Designing a minibinder for a Saccharophagus degradans alkyl hydroperoxide reductase

How can a small protein cover an exposed hydrophobic patch while accommodating the charges around it? This site poses that problem, with tryptophan, proline and phenylalanine lying among lysines, arginines and aspartates. The target is the alkyl hydroperoxide reductase/thiol specific antioxidant/Mal allergen protein of Saccharophagus degradans. Structures and effects on binding are all computed here, with none measured in an experiment.

Target sequence: MNRLMAFLFIVFSIQAFAQEQIEVGVKVGEKAPELSVVDAQGKPQTLASLTGEQGLVVVFFRSADWCPFCKRHLIEIKDWVKPLGEKGFNVVGVSYDSPATLAAFSKAKDINFTLLADQNVATVKAYNIVNSGYKPGDDNYGIPYPGAVIIDKAGVVRYSYFYEGYKKRVQWQTIEPALNTLTAK

Starting binder, 67 residues: QLTGREYGYRISRVHAYMEKHGLYHDPRYKAALDRLEDAAEAADDPAEYPDYPDDFDEADVEAEVAQ

Two binder helices and their neighboring loops face the site. Each variant mutates the running best binder and is compared with it.

1. What does H15F do in the first helix, where histidine rests against target P68, F69 and Y166? Predicted affinity increases greatly, and H15F is carried forward. Phenylalanine keeps those partners and adds target W66 and C67, so a larger, nonpolar ring probably suits this patch. Nearby, binder Y24 gains a hydrogen bond to target R62, while binder E19 loses one to target Y134.

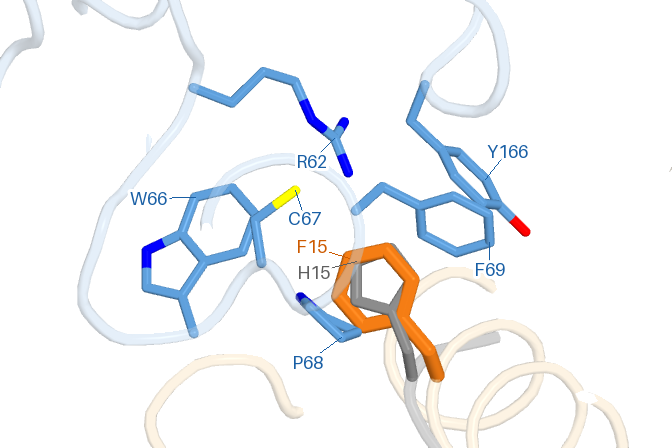
H15F is shown with the old side chain in gray, the new one in orange, and target residues including W66, P68, F69 and Y166 in blue. In every panel, a dashed line is a polar contact in that particular model; the discussion ignores those that don't recur across predictions.

2. F15 now covers that patch, and K30 in the second helix forms a salt bridge with target D65. What follows from F15Y with K30P? Predicted affinity decreases sharply, and the model cannot place the binder reliably. Proline removes the charge and may distort the helix, while tyrosine brings a hydroxyl to a hydrophobic surface. Either could be responsible.

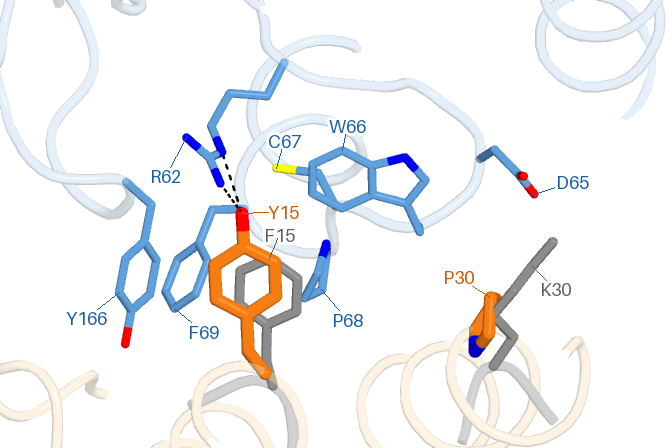
F15Y and K30P are shown with target D65, W66, P68 and F69.

3. How does S12H fare in the first helix, where serine only grazes target F69? There is a large decrease in predicted affinity, with no dependable bound structure. The serine's slight contact does not explain this.

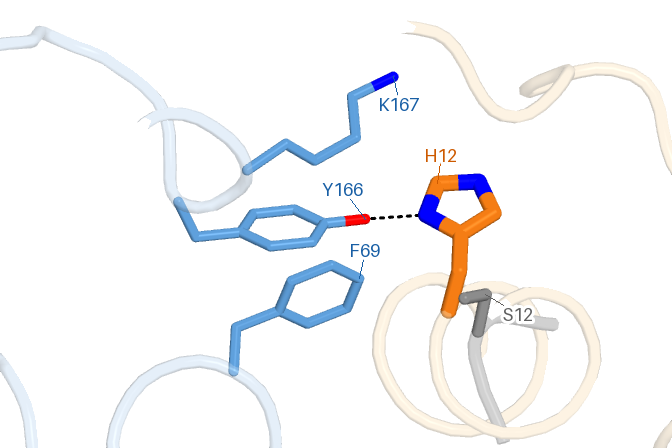
S12H is shown with target F69, Y166 and K167.

4. E41 in the second helix pairs with target K109, and the backbone of loop residue A47 hydrogen-bonds to target R72. What happens with E41T and A47I? Predicted affinity decreases steeply, and the binding geometry becomes uncertain. Threonine cannot replace the salt bridge, and branched isoleucine may alter the loop, but their effects cannot be separated.

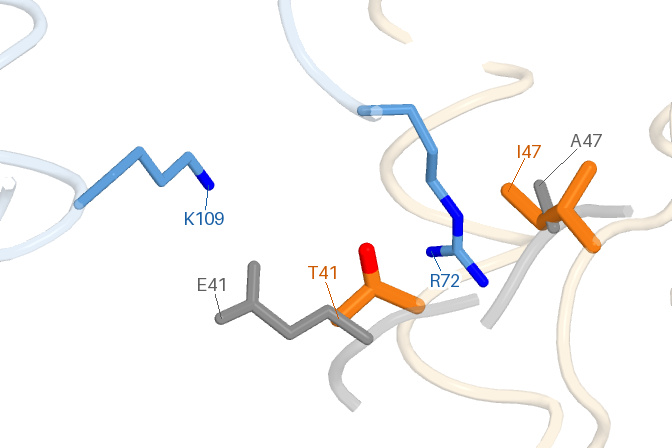
A47I and E41T are shown with target R72 and K109.

5. What about H25N with A47P, given that loop residue H25 lies against target D139 and hydrogen-bonds to target N140, while A47 bonds to target R72? Predicted affinity decreases. Asparagine hydrogen-bonds to both of the histidine's partners but loses the ring's packing, and proline merely brushes target R72. The lost packing or the lost backbone bond may outweigh the gain.

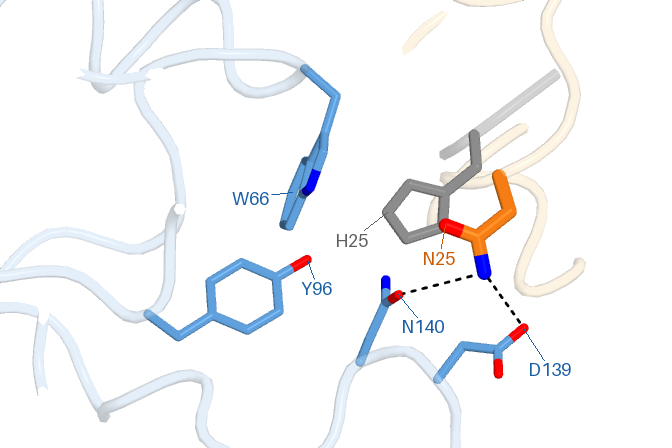
H25N is shown with target W66, Y96, D139 and N140.

6. F15 sits on the hydrophobic patch, and loop residue Y49 leans on target F69 and R72. How does the binder respond to F15L and Y49M? A large decrease in predicted affinity follows, without a trustworthy model of the complex. Both replacements are hydrophobic, so the flat shape of one or both rings may matter.

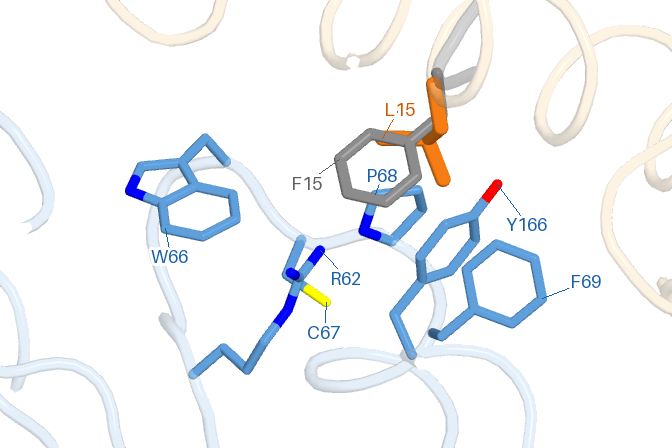
F15L is overlaid on the earlier design's pose, with target W66, P68, F69 and Y166.

7. What does H25D do alone, replacing the histidine that contacts target D139 and N140? Predicted affinity decreases greatly. The aspartate loses those interactions and puts a negative charge near target D139, making repulsion a likely contributor.

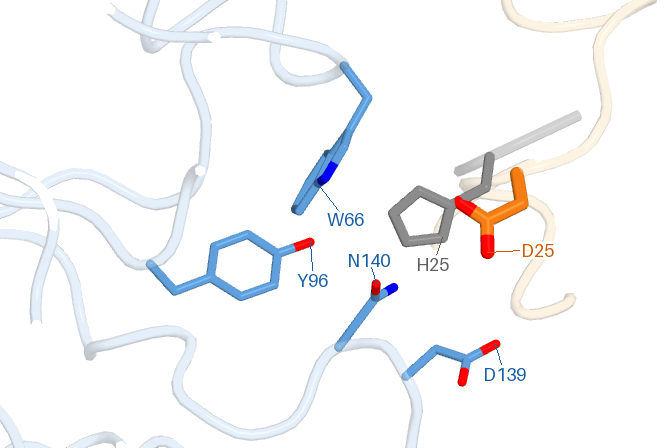
H25D is shown with target W66, Y96, D139 and N140.

8. S12 skims target F69, while loop residue Y24 hydrogen-bonds to target R62 and packs against target W66 and N140. What comes of S12H with Y24H? Predicted affinity increases, and both mutations join the running best. H24 keeps the packing and trades the bond to target R62 for one to target N140, while H12 just reaches target K167. Binder H25 also gains a hydrogen bond to target Y96. Since S12H alone fared badly, Y24H makes the difference in this pairing, perhaps because its smaller ring seats the loop better.

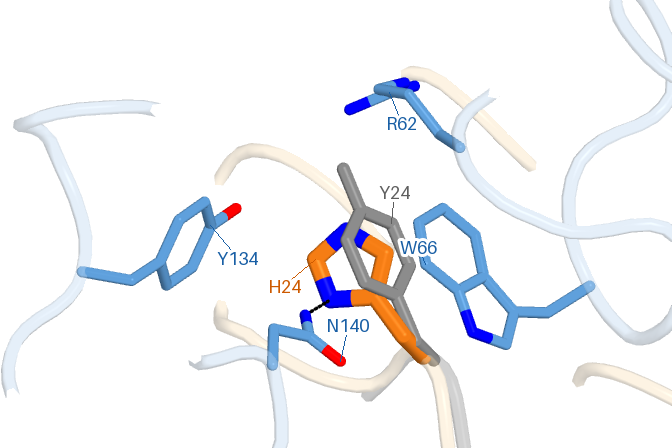
Y24H is shown with target R62, W66, Y134 and N140.

9. E19 in the first helix pairs with target R62 and touches target Y166, while L33 in the second rests on target P68. What if E19D and L33V shorten both? The result is an increase in predicted affinity, and both are carried forward. Each keeps its partners, although binder H24 no longer packs against target N140. Shorter side chains may make the same contacts with less flexibility to lose, but neither mutation can be credited alone.

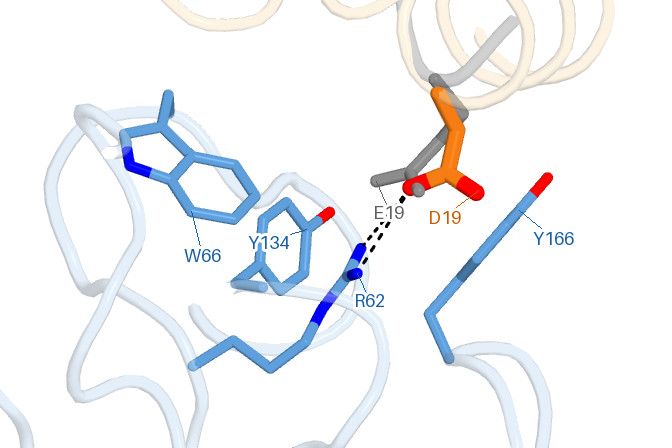
E19D is shown with target R62, W66, Y134 and Y166.

10. In the loop, A47 now only brushes target R72, and P50 has no lasting target contact. What do A47W and P50Y bring? Predicted affinity is essentially unchanged, so neither is kept. W47 packs against target P68, F69 and R72 and bonds to the last through its backbone, while Y50 finds no steady partner. Binder Y49 loses target P68 and R72, so the new contacts may partly just replace old ones.

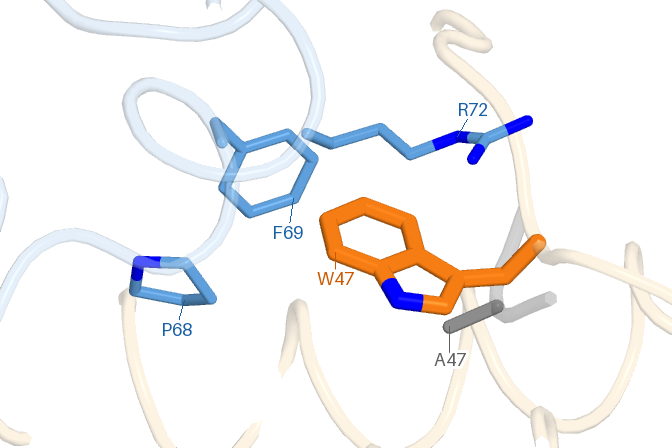
A47W is shown with target P68, F69 and R72.

11. What does P50Y do by itself, at a position with no steady target contact? Predicted affinity decreases sharply. Tyrosine gains no partner, and neighboring Y49 loses its contact with target P68. Proline may help shape the loop, and A47W appears to have compensated for its loss in the previous variant.

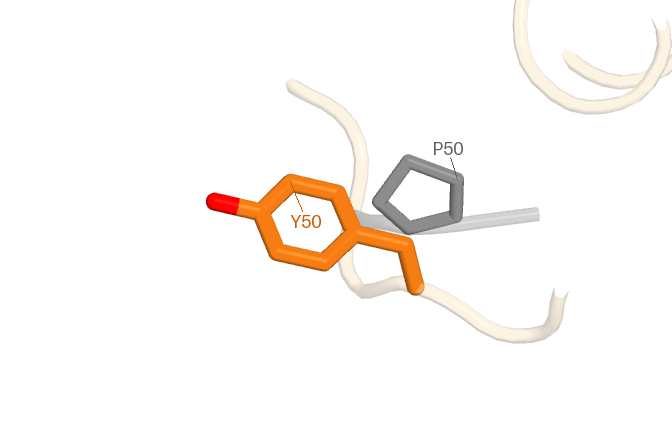
P50Y is shown, with no target residue close enough to draw.

12. With F15 on the hydrophobic patch and V33 against target P68, how do F15Y and V33L fare? The decrease in predicted affinity is large. Both residues keep the same partners, so the contacts offer no explanation. Leucine was present in earlier running bests, which casts suspicion on the tyrosine hydroxyl without isolating it.

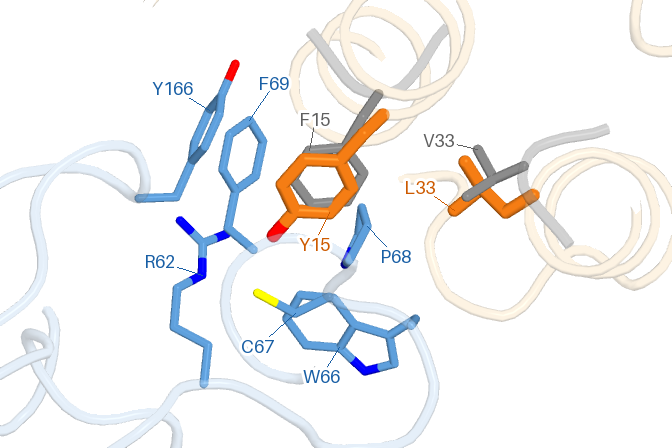
F15Y and V33L are shown with target W66, C67, P68, F69 and Y166.

13. V14 in the first helix makes no sustained contact with the target. What is the effect of V14A? Predicted affinity decreases greatly. Alanine has no steady contact either, and the interface does not account for the loss. Valine may support the binder's own fold.

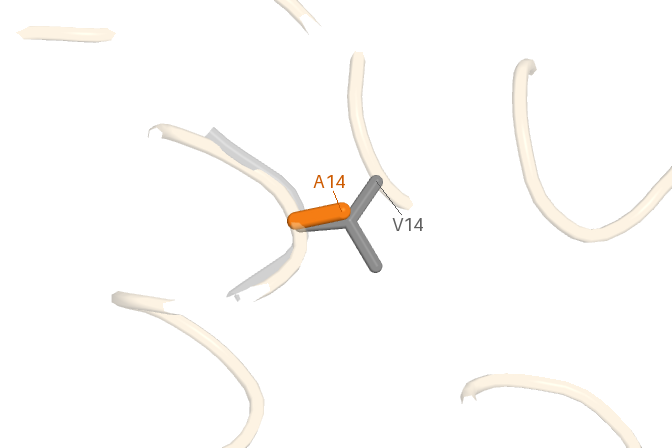
V14A is shown, with no target residue near enough to draw.

14. K30 pairs with target D65 and lies against target W66, while loop residue P46 grazes target R72. What follows from K30Y and P46M? Predicted affinity decreases steeply, leaving no reliable binding geometry. Losing the lysine's charge, the proline's rigidity or both could be the cause.

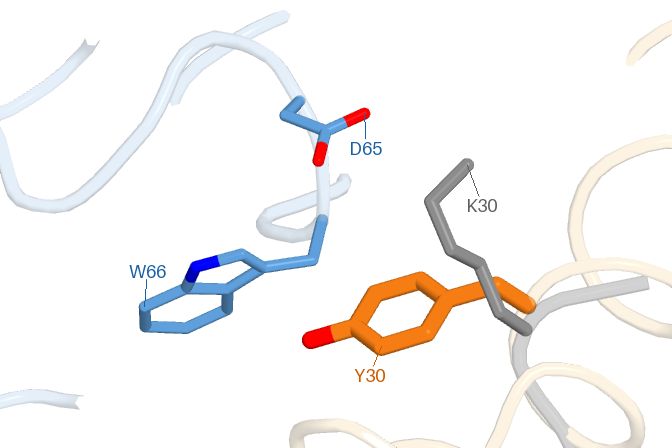
K30Y is overlaid on the earlier design's pose, with target D65 and W66.

15. E37 in the second helix touches target P68 and pairs with target K71, and loop residue D54 pairs with target K167. What happens with E37Q and D54F? Predicted affinity decreases. Q37 stays against target P68 and hydrogen-bonds to its backbone, but F54 finds no lasting partner. A new salt bridge between binder D38 and target K109 apparently does not offset the lost charge pairs.

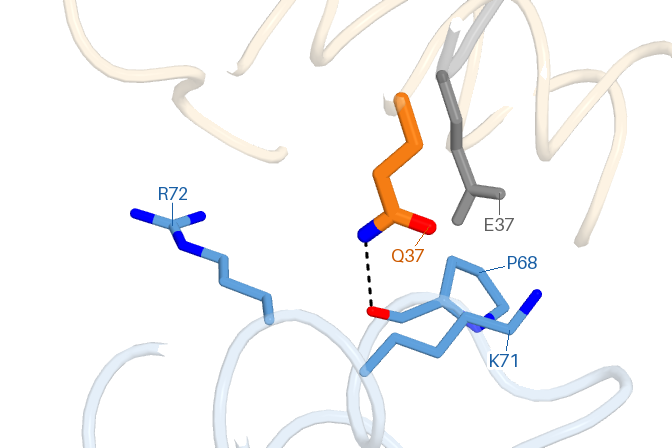
E37Q is shown with target P68, K71 and R72.

16. How does the binder respond to F15Y with E41K, changing the ring on the hydrophobic patch and the partner of target K109? Predicted affinity decreases greatly, and the complex cannot be modelled with confidence. The new lysine could repel target K109, though the tyrosine remains a suspect too.

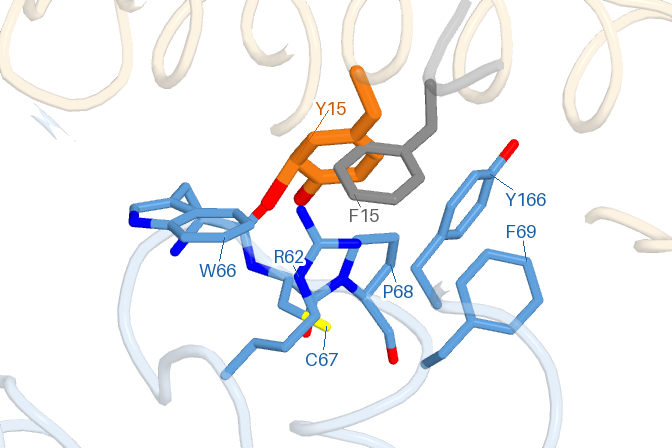
F15Y is shown with target W66, C67, P68, F69 and Y166.

17. In the loop, P46 brushes target R72, and D51 pairs with target K167 while lying near the like charge of target E20. What do P46I and D51M do? There is a large decrease in predicted affinity. I46 packs against target R72 and M51 against target K167, and the like-charge contact disappears. These gains probably fail to repay the lost salt bridge, the lost proline or both.

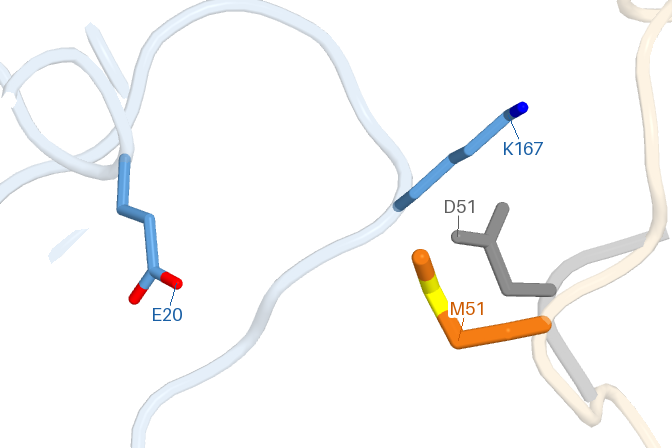
D51M is shown with target E20 and K167.

The best design overall is variant 9, which carries S12H, H15F, E19D, Y24H and L33V. Its modelled interface is confident, and its predicted affinity is far above that of the starting binder.

Final sequence: QLTGREYGYRIHRVFAYMDKHGLHHDPRYKAAVDRLEDAAEAADDPAEYPDYPDDFDEADVEAEVAQ

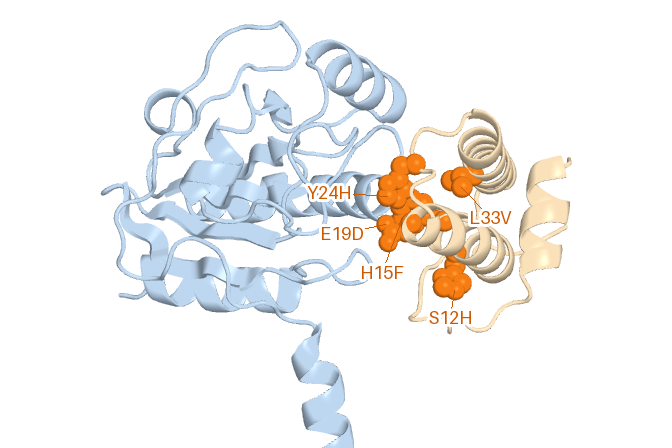
The final complex has the target in pale blue, the binder in pale orange, and side chains that differ from the start as orange spheres.

What, then, does this target want? The predictions favor a hydrophobic center, with binder F15 covering target W66, C67, P68, F69 and Y166. Binder I11, V33 and Y49 add nonpolar surface against target P68. At the edge, they favor histidines at binder positions 24 and 25, both hydrogen-bonding to target N140, with H12 supported only alongside H24.

Around the center, the favored design matches charges: binder D19 to target R62, binder K30 to target D65, binder D34 and E37 to target K71, binder E41 to target K109, and binder D51 and D54 to target K167. Those that were removed always went with another mutation, so their individual worth is uncertain.

The predictions argue against aspartate at binder position 25 and, less directly, against tyrosine or leucine at 15 and trading salt bridges for hydrophobic bulk. They also favor keeping binder V14 and P50, which may shape the binder despite having no steady contact with the target.